The binder covered a surface of an acetyltransferase family protein from Micavibrio aeruginosavorus where strands and loops presented tyrosine rings among charged side chains. The starting design was a 68-residue minibinder. All structures and binding outcomes described here were computed rather than measured.

Target sequence: MPPSRSAAPITLRRARPSDCDALCGIEMRNFVHDRLSARQMASHMTNPNAEFWVATDRQTGMICGYVLVFFHAVRGARIYSVVADKAHRGKGIGRALMTKAITVTNARKTPRLWLEVRTRNKAAIALYEKLGFVPYRRVPAYYSDGADALKMLLNL

Starting binder: EELTEEERRILRFLDRYEGLDIDFSEVRRSDIEAFRRGNYVYIYFKGRRFRYPFSELKNYPGLDELFE

This is the structural model for those sequences.
């Protein structure tokens, strides 16, 4: 029997304060508007109602993406931000981060996980649909540049 | 009556940070009021009050400039 693949090229761990410089670099490369500041990032690393995880390259240890999820008592969990750094494409970073978000939501016994995504981001939408997210609302001019959002929900 | 860009920024903040599931097409301008008083910013949305220290609001993209 052929051996199965047992390891991804990336690993996931909780964000920590020493990551802030790298995370700010990722913000600057991947966003023009609405960037998380170092101060915001650090505060969310100790927020008991948040899950803040980084993806690192297994060989180099470099941070290549992150996911930040907020937990609310009544409404469930919301992915506030998920970033696969464009400098590290082709490593399955987005899927790994989304899978982590689902895993931590389940571990907290939270039955709903939702997000917003630009309607024109077809690759992200396709990934989220493969993970079981279902679109439920389109919000015109949601983003600061006038782009529409698609709201998607995963029931767990 | 269409929401202003400022009102949309406030709604996007509430939607994302407070975990509200807002359909902007169902929001009337009378549903939202926001102002700064001293070191605090107050946002009223559909009868709910949200209060934030202005110093903390500077850490949320696009909001602090609305309340200078």
């Amino acid at each position: 029997m052929p051996p199965s693949r047992s390891a991804a090229p990336i690993t996931l761990r909780r964000a920590r304060p020493s990551d802030c410089d790298a995370l700010c670099g990722i913000e600057m490369r991947n966003f023009v508007h609405d960037r998380l500041s170092a101060r915001q990032m650090a505060s969310h690393m100790t927020n008991p109602n948040a899950e803040f995880w980084v993806a690192t390259d297994r060989q180099t240890g470099m941070i290549c993406g992150y996911v930040l999820v907020f937990f609310h008592a009544v409404r469930g969990a919301r992915i506030y931000s998920v970033v696969a750094d464009k400098a590290h494409r082709g490593k399955g970073i987005g899927r790994a981060l989304m899978t982590k978000a689902i895993t931590v939501t389940n571990a907290r016994k939270t039955p709903r996980l939702w997000l917003e995504v630009r309607t024109r981001n077809k690759a992200a939408i396709a990934l989220y649909e493969k993970l079981g997210f279902v679109p439920y609302r389109r919000v015109p001019a949601y983003y600061s540049d006038g782009a529409d959002a698609l709201k998607m929900l995963l029931n767990l | 009556e269409e929401l202003t860009e400022e009102e949309r920024r406030i709604l996007r903040f509430l939607d994302r940070y407070e975990g509200l599931d807002i359909d902007f097409s169902e929001v009337r301008r009378s549903d939202i009021e926001a102002f700064r008083r001293g070191n605090y910013v107050y946002i009223y949305f559909k009868g709910r009050r949200f209060r934030y220290p202005f110093s903390e609001l500077k850490n949320y993209p696009g909001l602090d400039e609305l309340f200078e």

The binder's first helix lay against target Phe70, Tyr80 and Tyr142, and the acidic loop after it met target Arg137 and Lys151. Each variant was built on the incumbent, the best design so far, and compared with it. Substitutions always refer to the binder.

## Variant 1: position 16

Arg16→His was predicted to impair binding and was dropped. From the first helix, arginine had hydrogen-bonded to the backbone of target Tyr80 and rested against Tyr80 and Tyr142. The variant could not be placed reliably, perhaps because histidine lacked the necessary reach.

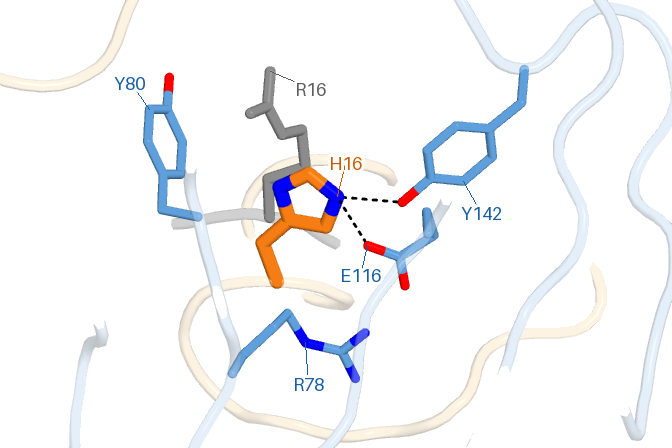
Arg16→His near target Tyr80 and Tyr142, with the old side chain gray, the new one orange and target residues blue. Each close-up shows one of several predicted models, with close polar atoms joined by dashes; some don't hold up in repeat predictions, and the text doesn't count them.

## Variant 2: position 15

Asp15→Gln also came out behind in the prediction. This helical aspartate had hydrogen-bonded to target Tyr142 and formed a salt bridge with Lys151, despite lying near acidic Glu116. No dependable pose emerged with glutamine, suggesting that the salt bridge outweighed the repulsion.

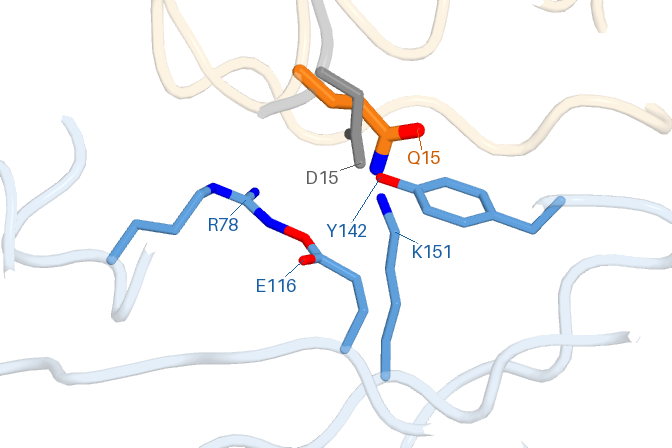
Asp15→Gln laid onto the earlier pose, near target Arg78, Glu116, Tyr142 and Lys151.

## Variant 3: position 62

Gly62→Glu was predicted to bind better and became the incumbent. The loop glycine had made no lasting contact, whereas glutamate lay against target Tyr80 and hydrogen-bonded to it, a pairing suited to tyrosine's hydroxyl. Binder Lys58 and Asn59 also gained contacts with target Arg39 and Ser43, respectively, while Pro61 left target Asp34.

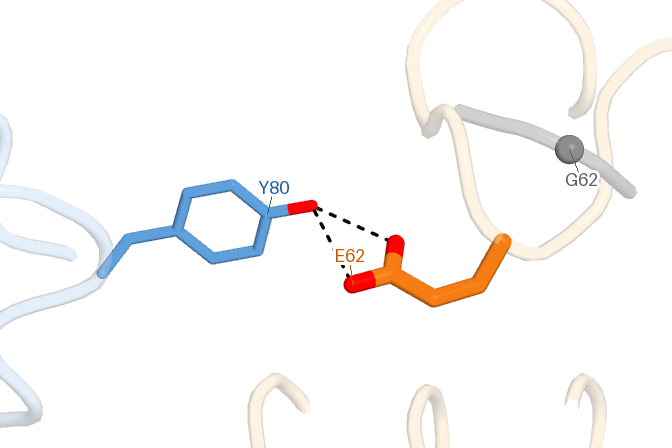
Gly62→Glu beside target Tyr80, with the old binder laid onto the new pose.

## Variant 4: positions 20 and 64

Leu20→Glu/Asp64→Gln was expected to reduce affinity sharply, and its pose was uncertain. Both positions lay in loops: Leu20 had only grazed target Arg75, while Asp64 had formed a salt bridge with target Arg39 and a hydrogen bond with Gln40. Losing that charge pair was a plausible cause, but neither substitution was tried alone.

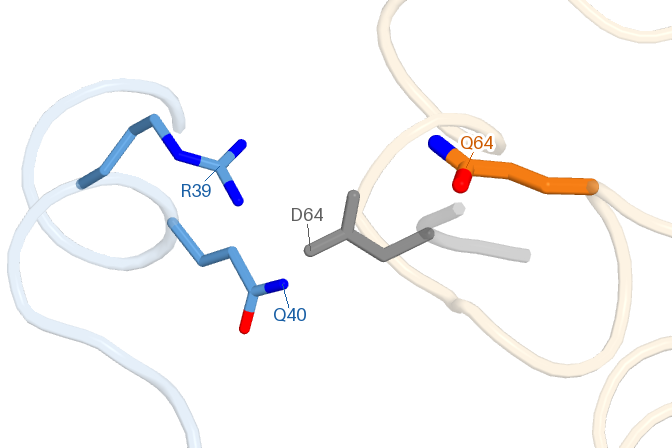
Asp64→Gln laid onto the earlier pose, near target Arg39 and Gln40.

## Variant 5: position 59

With Asn59→Phe, the design was predicted to bind far worse. In the second helix, asparagine had hydrogen-bonded to target Ser43 and, through its backbone, to His44. The variant found no convincing placement, possibly because a bulky ring did not suit this close polar fit.

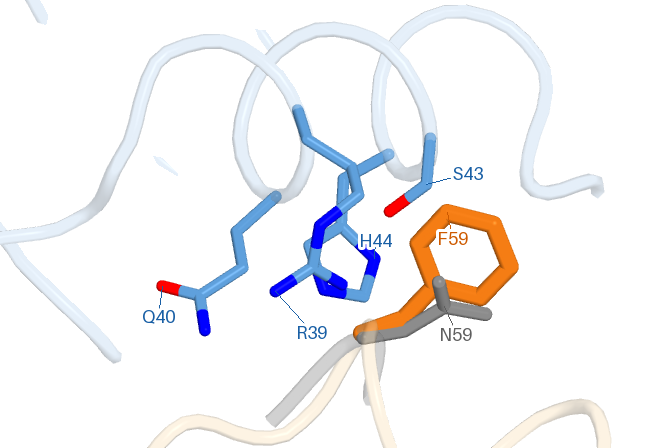
Asn59→Phe laid onto the earlier pose, near target Ser43 and His44.

## Variant 6: positions 12, 21 and 59

Arg12→Gln/Asp21→Glu/Asn59→His came out behind in the prediction. Gln12, in the first helix, preserved the hydrogen bond to target Tyr142's backbone but lost contact with Ser144. In the loop, Glu21 merely rested on target Arg137, giving up aspartate's hydrogen bond to Tyr136 and salt bridges with Arg137 and Lys151. His59 had no stable partner. The binder also shifted, pulling its Arg16 off target Tyr80, so no single substitution could be blamed.

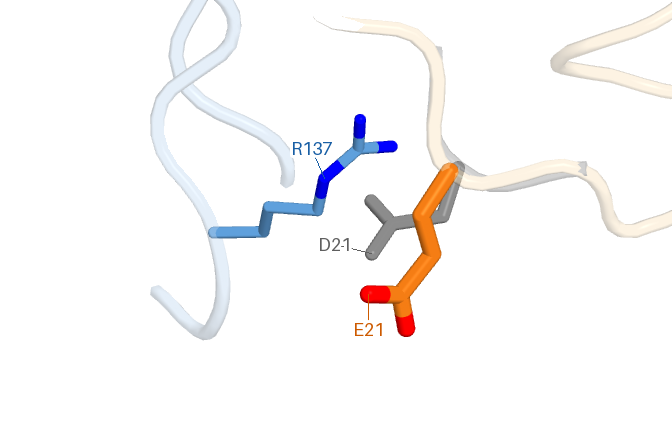
Asp21→Glu near target Arg137, with the old binder laid onto the new pose.

## Variant 7: positions 22 and 48

Ile22→Arg/Arg48→His was predicted to impair binding. The loop backbone at position 22 lost its hydrogen bond to target Lys151, and the new arginine only brushed Arg137 and Val139, perhaps disfavored by the positive charge nearby. His48, in the third strand, removed a like-charge approach to target Arg75 but made no lasting contact. Binder Lys58 and Asp64 also lost their links to target Arg39.

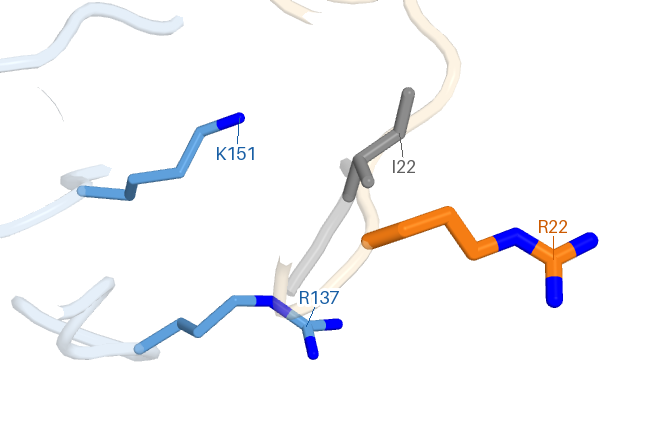
Ile22→Arg near target Arg137 and Lys151.

## Variant 8: position 48

For Arg48→Ile, the prediction was much worse binding, without a trustworthy pose. Arginine's only noted interaction had been its proximity to positively charged target Arg75, so the contacts did not explain the loss. It may have supported the binder's own structure.

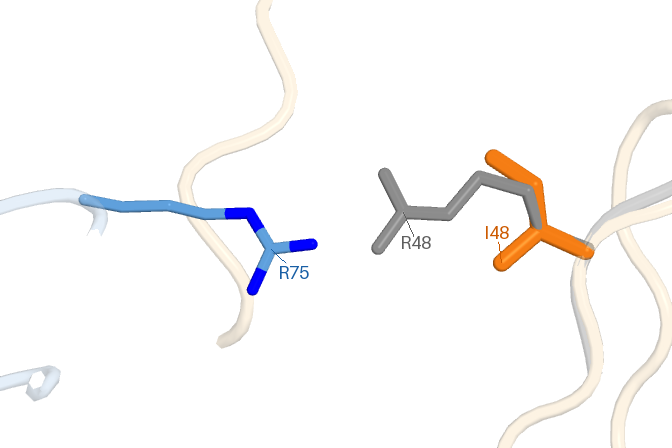
Arg48→Ile laid onto the earlier pose, near target Arg75.

## Variant 9: position 18

Glu18→Gly was expected to enhance affinity and was carried forward. The loop glutamate had skimmed target His72 and Arg75, and glycine skimmed only His72. Binder Asp21, however, gained packing and a salt bridge with Arg75, suggesting that glycine's flexibility let the loop settle more favorably.

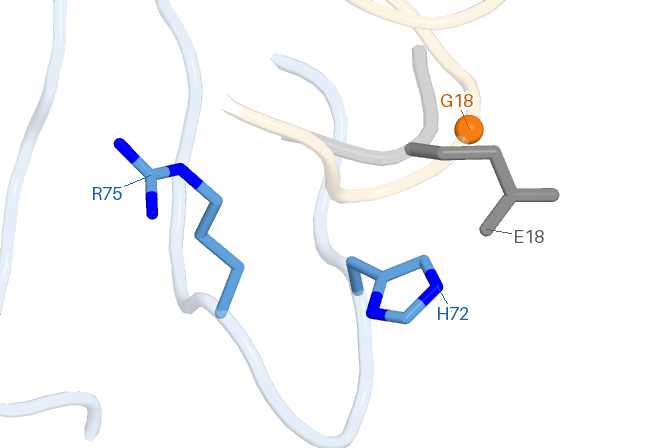
Glu18→Gly near target His72 and Arg75.

## Variant 10: position 22

Ile22→Trp fell far behind in the prediction. The backbone hydrogen bond to target Lys151 survived, leaving the drop unexplained by contacts. Together with the earlier arginine variant, it hinted that this loop position tolerated larger side chains poorly.

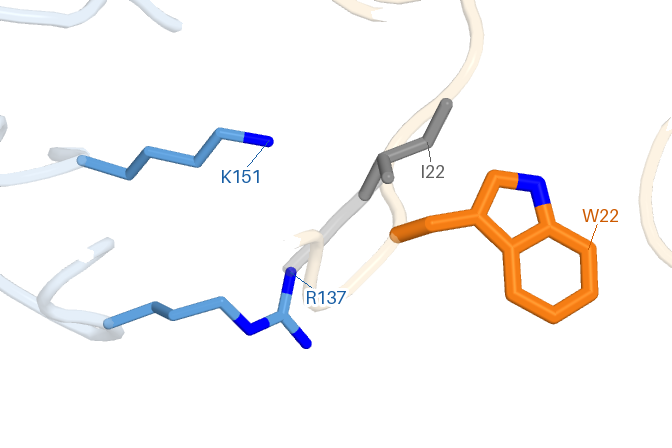
Ile22→Trp near target Arg137 and Lys151.

## Variant 11: position 65

Glu65→Asp left predicted binding about the same and was not kept. Neither acid engaged the target steadily from this loop. Elsewhere, binder Pro61 traded target Gln40 for Arg35, and binder Arg12 lost contact with target Ser144.

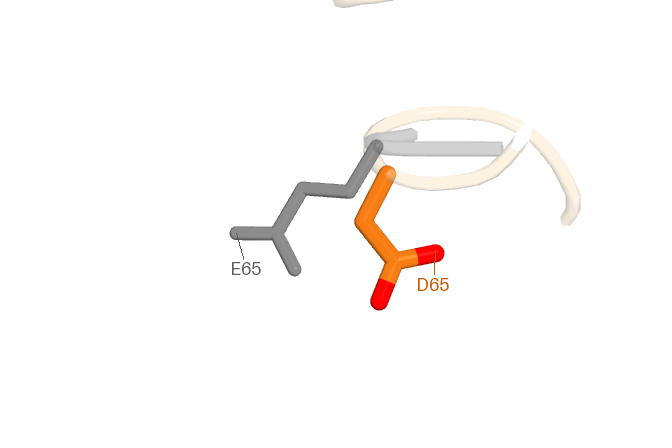
Glu65→Asp, with no target residue close enough to be drawn.

## Variant 12: positions 2, 20 and 65

Glu2→Pro/Leu20→Val/Glu65→Asp was predicted to improve binding, and all three loop substitutions entered the incumbent. Positions 2 and 65 had no steady target contact, and Val20 retained leucine's backbone hydrogen bond to target Arg75. Binder Tyr17 gained packing against target Tyr80 as Glu62 lost its hold there, and binder Arg16 came off target Tyr142. Since Glu65→Asp alone had been neutral, the gain probably involved one or both of the others, though the contacts offered no clear reason.

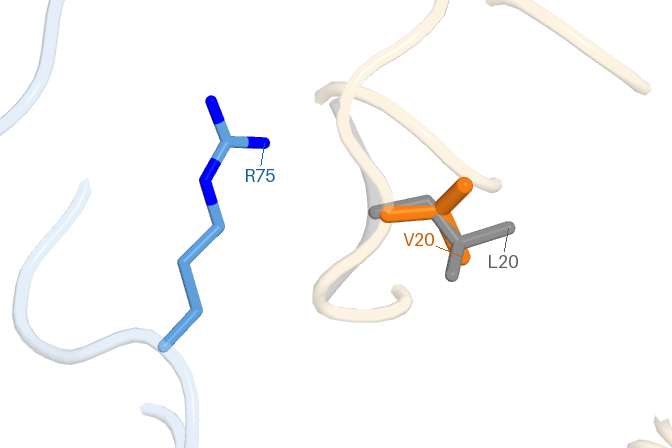
Leu20→Val beside target Arg75.

## Variant 13: position 8

Arg8→Leu made no real difference to expected affinity, so the incumbent stood. Leucine gave up this helical arginine's hydrogen bond to the backbone of target Ala141. Binder Asp15 lost its links to target Arg78, while binder Arg16 gained a salt bridge with target Asp34 and contacts with Tyr142, which may have compensated.

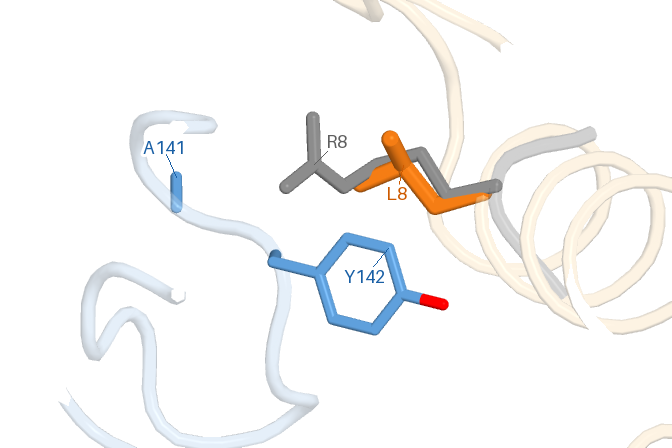
Arg8→Leu near target Ala141 and Tyr142.

## Variant 14: position 59

Asn59→Thr was predicted to bind worse. Like asparagine in the incumbent, threonine lay against target Ser43 and made a backbone hydrogen bond to His44, so contacts did not account for the difference. With the phenylalanine and histidine variants also behind, asparagine's particular shape and polarity appeared to suit the site.

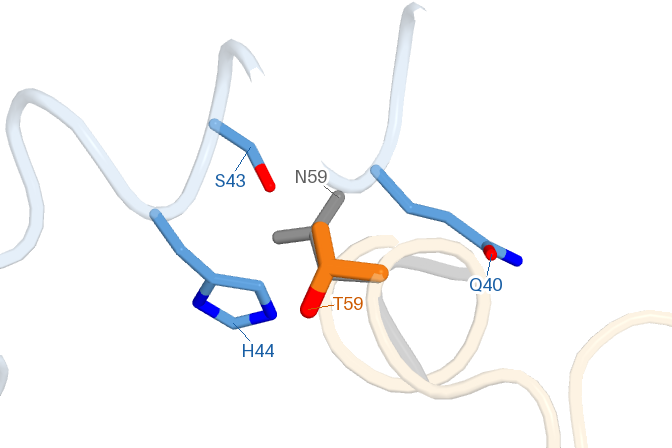
Asn59→Thr near target Gln40, Ser43 and His44.

## Variant 15: positions 19 and 55

Gly19→Gln/Ser55→Glu came out ahead in the prediction and was adopted. The loop glycine had only grazed target His72 and Arg75, whereas glutamine hydrogen-bonded to His72. Position 55, in the second helix, had no steady partner before or after. Binder Asp21 also gained packing against target Trp114, and Pro61 against target Asp34 and Arg35. The new hydrogen bond may have helped, but its effect was not isolated.

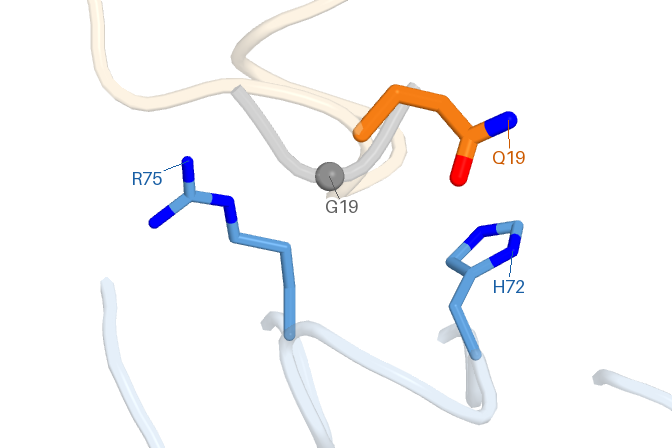
Gly19→Gln near target His72 and Arg75.

## Variant 16: position 60

Tyr60→Phe was expected to enhance affinity and became the incumbent. The loop ring kept its contacts with target His44 and Phe70 and now met Tyr80 too. Removing the hydroxyl probably eased its fit among these aromatic residues. Binder Glu62 also lost a like-charge approach to target Asp34.

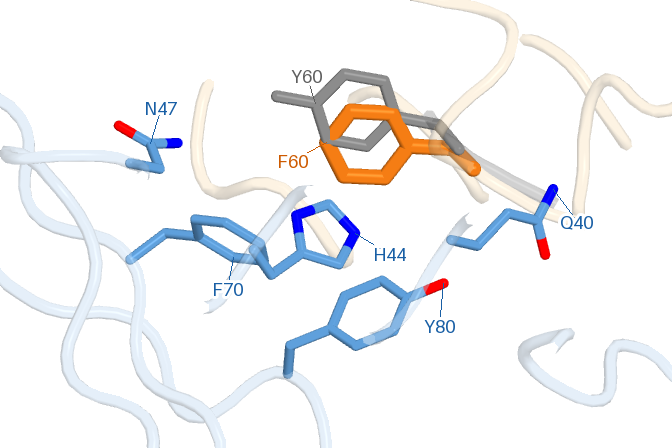
Tyr60→Phe near target His44, Phe70 and Tyr80.

## Variant 17: position 12

Arg12→Asn was predicted to impair binding severely. Arginine had hydrogen-bonded to target Tyr142's backbone and lain against Tyr142 and Ser144, while asparagine scarcely reached Tyr142. Binder Asp15 also lost its packing on that ring. The earlier glutamine had kept the hydrogen bond, suggesting that length mattered, although that variant had also lost ground.

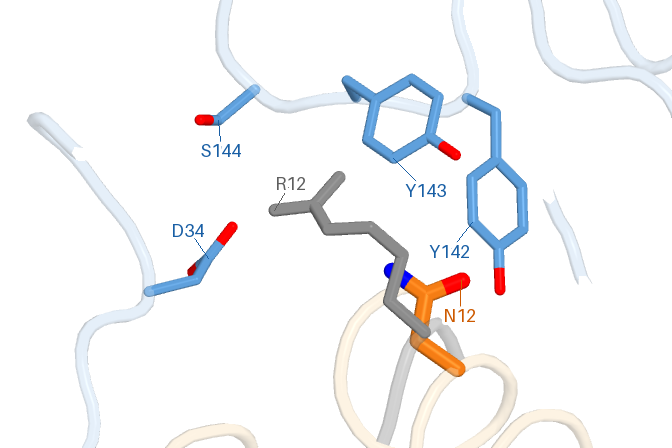
Arg12→Asn near target Tyr142, Tyr143 and Ser144.

## What the predictions favored

The best design was variant 16, carrying Glu2→Pro/Glu18→Gly/Gly19→Gln/Leu20→Val/Ser55→Glu/Tyr60→Phe/Gly62→Glu/Glu65→Asp. It was predicted to bind far better than the start, with a confidently modelled interface.

Final binder: EPLTEEERRILRFLDRYGQVDIDFSEVRRSDIEAFRRGNYVYIYFKGRRFRYPFEELKNFPELDDLFE

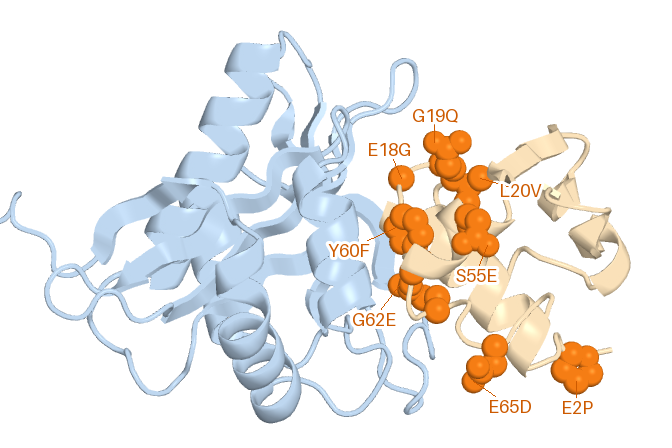
The final complex, with the target pale blue, the binder pale orange and side chains that differ from the start as orange spheres.

On the binder's first helix, the predictions favored long arginines at 12 and 16, reaching the backbone of target Tyr142 and Tyr80, and aspartate at 15, pairing with target Arg78 and Lys151. Binder Arg8 was replaceable by leucine. In the next loop they favored glycine at 18 and, less certainly, glutamine at 19 facing target His72 and aspartate at 21 facing target Tyr136, Arg137 and Lys151.

Further along the binder, they favored asparagine at 59 against target Ser43, phenylalanine at 60 among target His44, Phe70 and Tyr80, and glutamate at 62, which again hydrogen-bonded to Tyr80 in the final model. They argued against shortening binder Arg12 or Arg16, neutralizing Asp15, enlarging Ile22, or replacing Arg48 or Asn59, and more tentatively against changing Asp64.